# Mutations in a nanobody modelled against the esterase/lipase EXL3

Target, GDSL esterase/lipase EXL3 from Triticinae (possibly a single domain): MLQTATSSTGQLELFLEYKERLRTLVGEEEMTRVISEGIYFTVMGANDLANNYFAIPLRRHQYDLPSYVKFLVSSAVNFTMKLNDMGAKKIAFIGIPPIGCCPSQRELGSRECEPMRNQAANLFNSEIEKEIHRLDAEQNVQGSKFIYLDIYYNLLDLIQRPGFYDFKEVTEGCCGSTVLNAAIFIKNHPACPNAYDYIFWDSFHPTEKAYNIVVDKLFQQNMQYLM

Starting nanobody (VHH): QVQLVESGGGLVQAGGSLRLSCAASGFTFSSHDMHWYRQAPGKEREWVAAIKKGDSATHYADSVKGRFTISRDNAKNTVYLQMNSLKPEDTAVYYCNVRIYKPGSGLIDYWGQGTQVTVSS

Here is the predicted structure of the unmutated complex.
Amino acid sequence: MLQTATSSTGQLELFLEYKERLRTLVGEEEMTRVISEGIYFTVMGANDLANNYFAIPLRRHQYDLPSYVKFLVSSAVNFTMKLNDMGAKKIAFIGIPPIGCCPSQRELGSRECEPMRNQAANLFNSEIEKEIHRLDAEQNVQGSKFIYLDIYYNLLDLIQRPGFYDFKEVTEGCCGSTVLNAAIFIKNHPACPNAYDYIFWDSFHPTEKAYNIVVDKLFQQNMQYLM
Amino acid sequence: QVQLVESGGGLVQAGGSLRLSCAASGFTFSSHDMHWYRQAPGKEREWVAAIKKGDSATHYADSVKGRFTISRDNAKNTVYLQMNSLKPEDTAVYYCNVRIYKPGSGLIDYWGQGTQVTVSS
């Protein structure tokens, strides 16, 4: 997933810019209505765990995992509250996927999902889910709605029951799987002709098919709470 | 609360047939996908077949495709597994499964007690 280096503060600045452009087009009252009726999806934490905590060995020596997770959760809650203060009334927080099951993150020999990365994701998800439910309870009287979207277990369901979803390849990416592939000149992979058989497109990102299935599951599980 | 009770297992000769049933209670049966798994001695539990809610679309593991048929009766809250052309490698305890999303807890698997299927050569 190509993530810009836009910070949470930078994302809030972009949101303010969007609000101002909308206000210019439709006026203050209509801008406020559009912002308050929209549904906002937030994604935070996965890159911090995968890229900052686990990919840099010295970082793991410098930081207690529970303390790092608490910091990430606090940052995510703060961003979510600021978004709400700026007029977003319907906010959905998407949890961290089972990052230990990504092709580049799996156990090298056995190709099993790497348990420490999944444990970290579960710890973050458990803590953020509690905070999202708390925010929902505290802000509901003011017309705000906060939901937690469980991408972890919904994607893990595909990984554990690939035949039910018509997947044949669970552990490897269609366009490359490993740090070794990334460390050498990657041969030109033809367009992955059997992408419908793969859960993962590359070493880290799910295929469009896998994303669509997970989004449909999340929609069926949660969207009545936002309507 | 959620209960799944399998029945219909037994001893059968290779090439024979059995029909398994799973009676479900404690949840809205018609709103959930239903699955069959099996576990042979010393092996991991493996997925066998599933039937979706709604349109009742069916899915099968390659090892049983063409021989097993899953079906459901929403009026009786029961899922069935018709097993034909049985082979000794089909010998296992067969489990009925439902996976239910519970806010705060995630996806929860519920299992029955299992029913033994033994295929003799």

The target site was mostly helical, including E129, H133, Y153, N154, D157, Q160, F164, Q220, Q221 and Y225, with D150, R161 and D166 in loops. Numbering is sequential along each chain, not by an antibody scheme; here, positions up to 121 are the binder's and higher ones the target's. All structures were predicted, and each outcome reflects a computed interface score, not a measurement.

## CDR3 and the surface around D157

Round 1 introduced R99→K + Y101→H into the starting design. R99 had formed a salt bridge with target D157 and a hydrogen bond with Q160, while Y101 lay against D150 and Q221. The variant was far inferior by the score and could not be docked reliably. Lysine keeps the charge but may not bridge two partners as arginine does; the smaller ring at 101 could also have contributed.

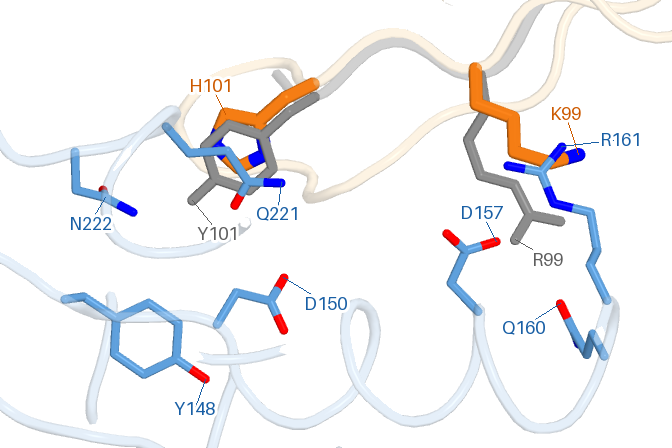
R99→K + Y101→H overlaid on the earlier pose near D150, D157, Q160 and Q221, with old side chains gray, new ones orange and target residues blue. Dashes in these pictures mark polar contacts in a single prediction; the description keeps to bonds found in a majority of the models.

Round 2 tested G104→S + G106→F, replacing glycines that grazed target E129 and D150/Y153, respectively. The score fell steeply, and no dependable complex emerged. Added side chains may have crowded or constrained the loop.

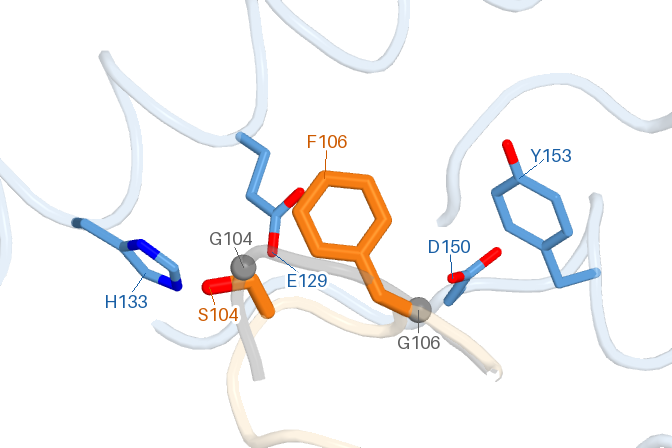
G104→S + G106→F on the earlier pose, near E129, D150 and Y153.

In round 3, H35→Y + R99→Y replaced the D157 partner and a CDR1 histidine that hydrogen-bonded to target R161 and touched F164. This design was much inferior, its placement uncertain. Lost charge pairing or added bulk could explain it.

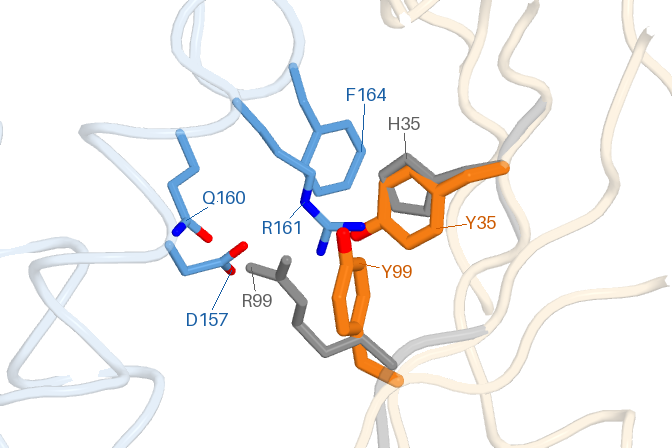
H35→Y + R99→Y on the earlier pose, near D157, R161 and F164.

Round 4 combined S56→G, at a CDR2 position without stable contact, with P103→R, where proline had brushed target E129. The pair was superior by the score and became the current lead. R103 hydrogen-bonded to H133 and rested against it and Y225, binder D109 gained a salt bridge with R161, and G56 stayed clear. Arginine's reach probably helped, although it was not tested alone.

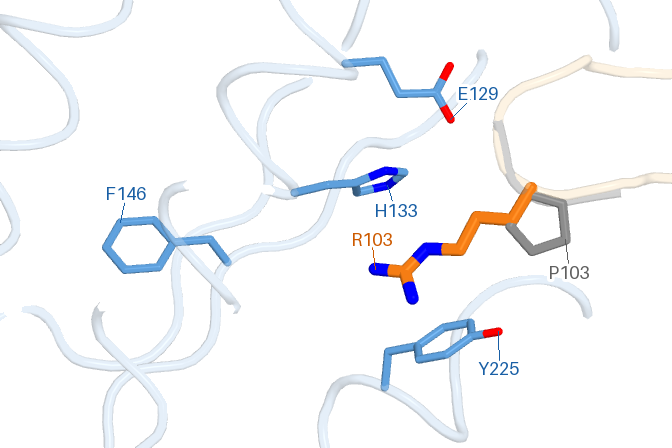
P103→R beside E129, H133 and Y225.

Round 5 applied L107→F + D109→N to the new lead, altering a leucine lying on target Y153 and D157 and the aspartate paired with R161. The result was markedly inferior, with no trustworthy pose. A rigid ring may have fitted poorly, and asparagine removed a charge.

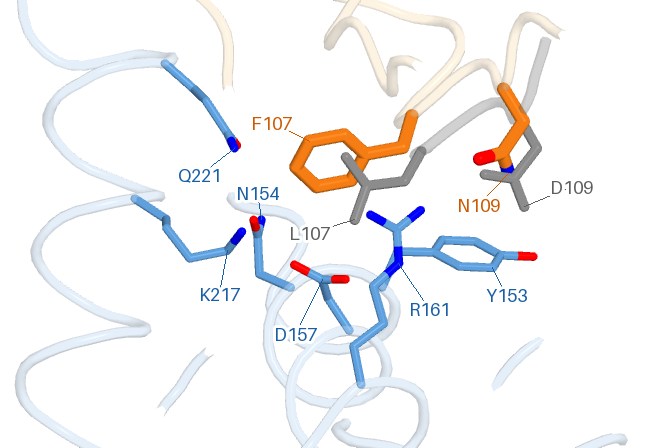
L107→F + D109→N near Y153, D157 and R161.

## The F164 patch and the CDR3 flank

Round 6 made one mutation, K52→L, at a CDR2 lysine resting on target F164. It was far inferior by the score, and the model no longer settled on a complex. Although leucine usually suits an aromatic neighbour, this position apparently needed length or positive charge.

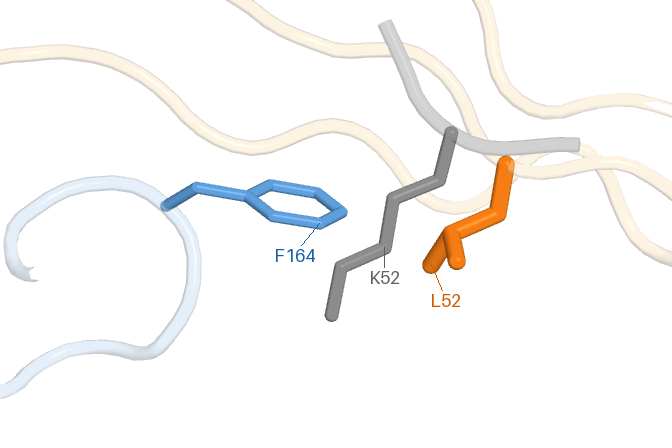
K52→L beside F164.

Round 7 paired D33→T, in CDR1 against target F164, with R103→K, at the H133 and Y225 contact. A large drop followed, leaving the docking unresolved. Threonine's branching or the loss of arginine's flat guanidinium group might have been responsible.

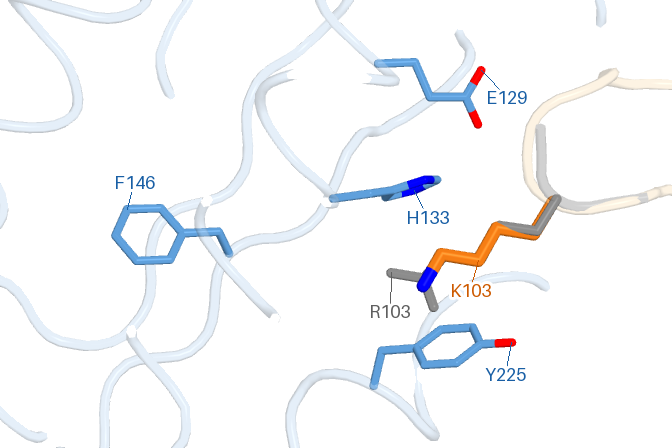
R103→K on the earlier pose, near H133 and Y225.

Round 8 enlarged two residues touching target F164, through D33→F + A50→W. The variant was roughly level by the score and was not retained. Its pose differed: F33 contacted G163, D166, F167 and K168, with a backbone hydrogen bond to D166, and W50 met G163. The rings seemed to find another arrangement instead of improving the existing one.

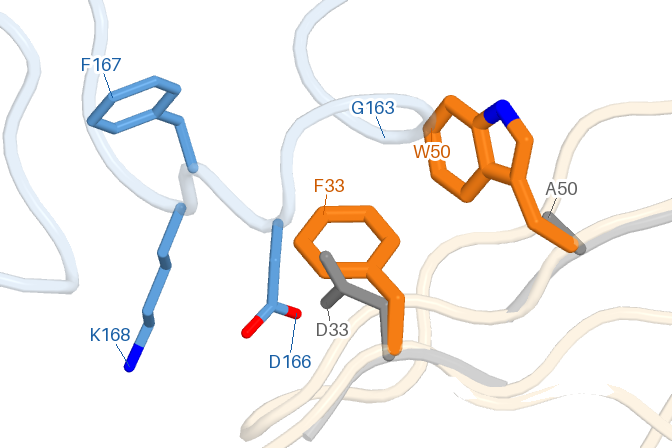
D33→F + A50→W near G163, D166, F167 and K168, with the earlier binder overlaid on the new pose.

In round 9, D33→R + G106→S changed that same F164 neighbour and the glycine skimming target D150 and Y153. The score marked it as much inferior, and no credible pose remained. Charge reversal near binder K52, or reduced loop freedom, was a plausible cause.

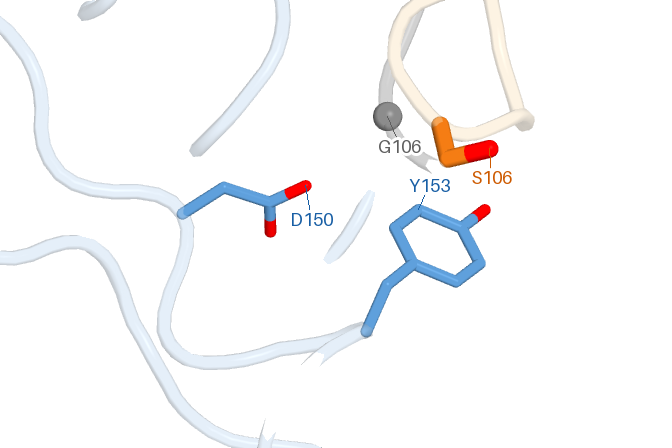
G106→S near D150 and Y153.

## Charged contacts around D157 and R161

Round 10 tried R99→S + D109→E at the residues paired with target D157 and R161. It proved far inferior and gave no reliable geometry. Glutamate preserved its charge, so suspicion fell mainly on serine, which is short and neutral.

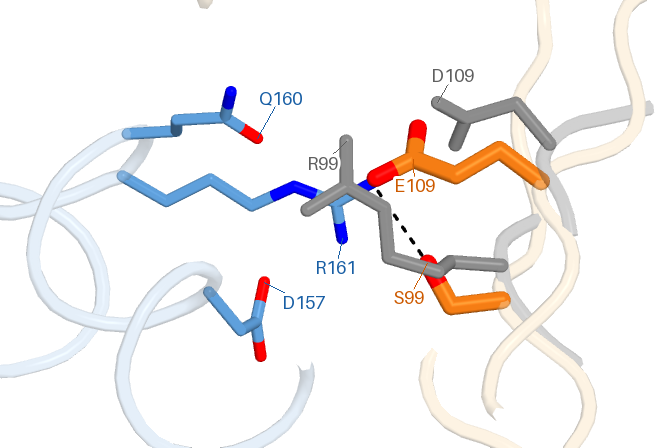
R99→S + D109→E near D157, Q160 and R161.

Round 11, R99→N + R103→I, removed the arginines contacting target D157 and H133. The score dropped sharply, with the binder's position undetermined. Asparagine cannot form a salt bridge, nor isoleucine a side-chain hydrogen bond, so two anchors may have gone together.

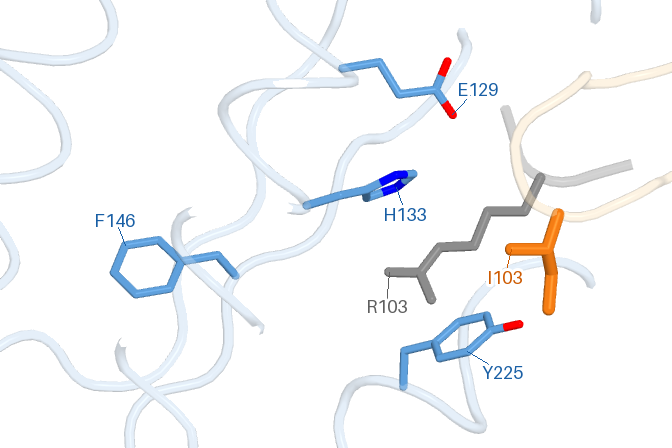
R103→I on the earlier pose, near H133 and Y225.

Round 12 used R99→N + D109→Y, again at the partners of target D157 and R161. This too was greatly inferior by the score and lacked a convincing pose. Neutralizing both residues presumably removed the charge complementarity here.

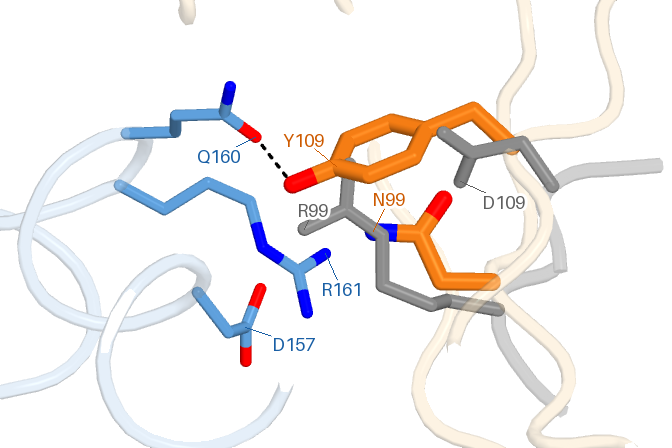
R99→N + D109→Y near D157, Q160 and R161.

## CDR2 and the contacts from F164 to H133

Round 13 substituted K52→R at the lysine lying on target F164. By the score it was superior, and it became the current lead. R52 touched F164 only lightly, and the D109–R161 salt bridge disappeared, so the contacts did not explain the gain. Together with the leucine result, it suggested a preference for a long, cationic side chain.

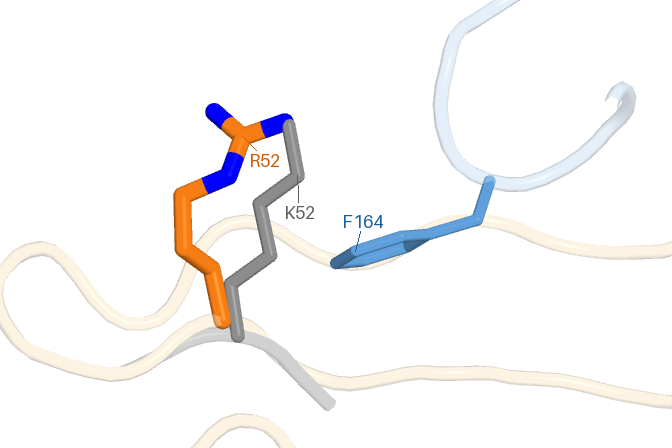
K52→R beside F164.

Round 14 examined D33→S + N97→S, shortening a neighbour of target F164 and a CDR3 residue hydrogen-bonded to R161. The variant was far inferior and could not be placed with confidence. Serine may have fallen short of R161, though the mutations were not separated.

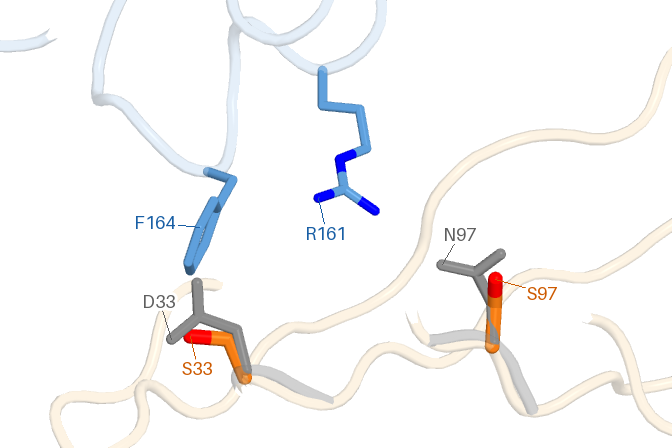
D33→S + N97→S on the earlier pose, near R161 and F164.

Round 15 brought A50→G + S105→K, where alanine had pressed against target F164 and serine had grazed Y153. The pair was superior by the score and was carried forward. Both new residues made only slight contact with those same partners, while binder H59 gained a hydrogen bond to D166. Removing a methyl group may have let CDR2 settle differently, but neither mutation could be credited alone.

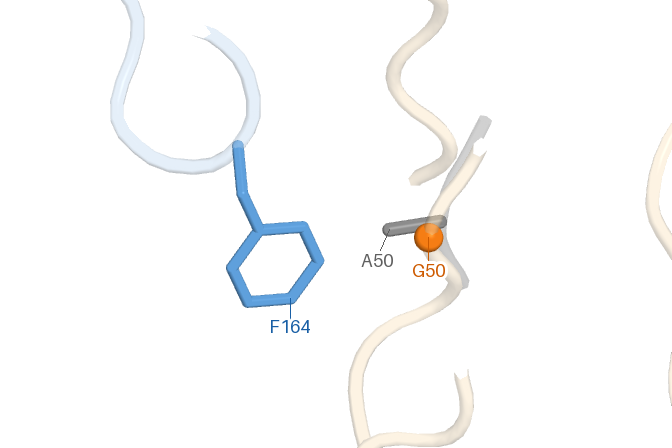
A50→G beside F164.

Round 16 tested R99→N + G104→H, replacing the D157 partner and a glycine whose backbone now hydrogen-bonded to target E129. It was inferior by the score, and the current lead stood. N99 scarcely reached D157 or R161, and binder L107 lost contact with D157. H104 hydrogen-bonded to H133, while binder Y37 and D109 engaged R161, but these gains apparently did not offset the losses around D157.

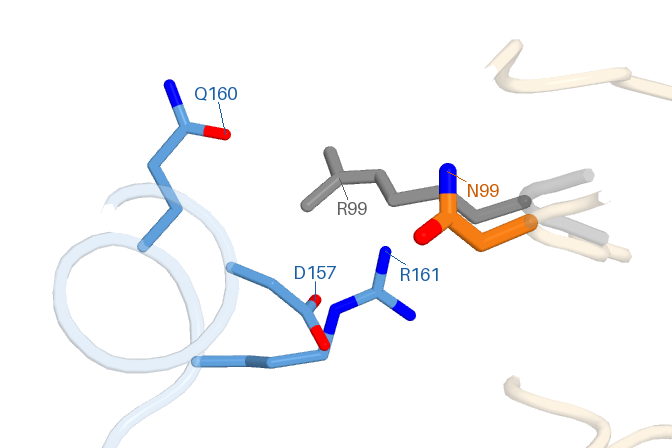
R99→N near D157, Q160 and R161.

## The interface as a whole

The best design carried A50→G + K52→R + S56→G + P103→R + S105→K. It was far superior to the start by the score, and its interface was predicted with confidence.

Final sequence: QVQLVESGGGLVQAGGSLRLSCAASGFTFSSHDMHWYRQAPGKEREWVAGIRKGDGATHYADSVKGRFTISRDNAKNTVYLQMNSLKPEDTAVYYCNVRIYKRGKGLIDYWGQGTQVTVSS

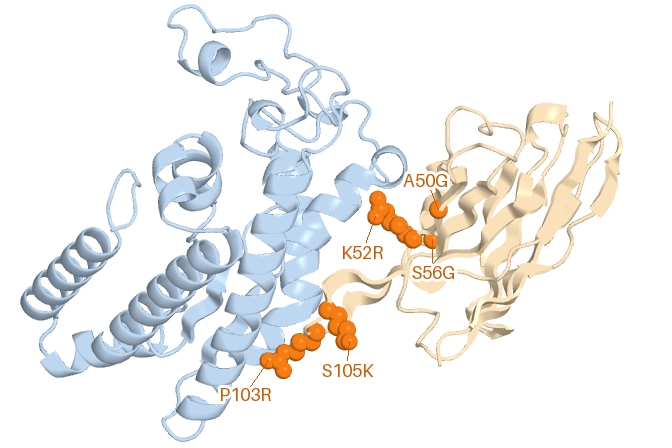
The final complex, with the target pale blue, the binder pale orange and mutated side chains as orange spheres.

The predictions favored surrounding target F164 with binder D33, H35, W47, R52 and H59, alongside a small residue at 50. Target R161 took hydrogen bonds from H35 and N97, whereas its salt bridge with D109 was dispensable. Arginine at 99 served both D157 and Q160 despite the nearby positive charge of R161; every variant replacing it was inferior, although each carried a second mutation.

Farther along, the models favored a long arginine at 103 reaching target H133, glycines at 104 and 106, and leucine at 107 across Y153, N154 and D157. Binder K53 and Y101 supplied contacts to Q220 and Q221. They argued against leucine at 52 and, less directly, against replacing D33 or R99 or adding bulk to the CDR3 glycines. Large aromatics at 33 and 50 shifted the predicted pose without improving it.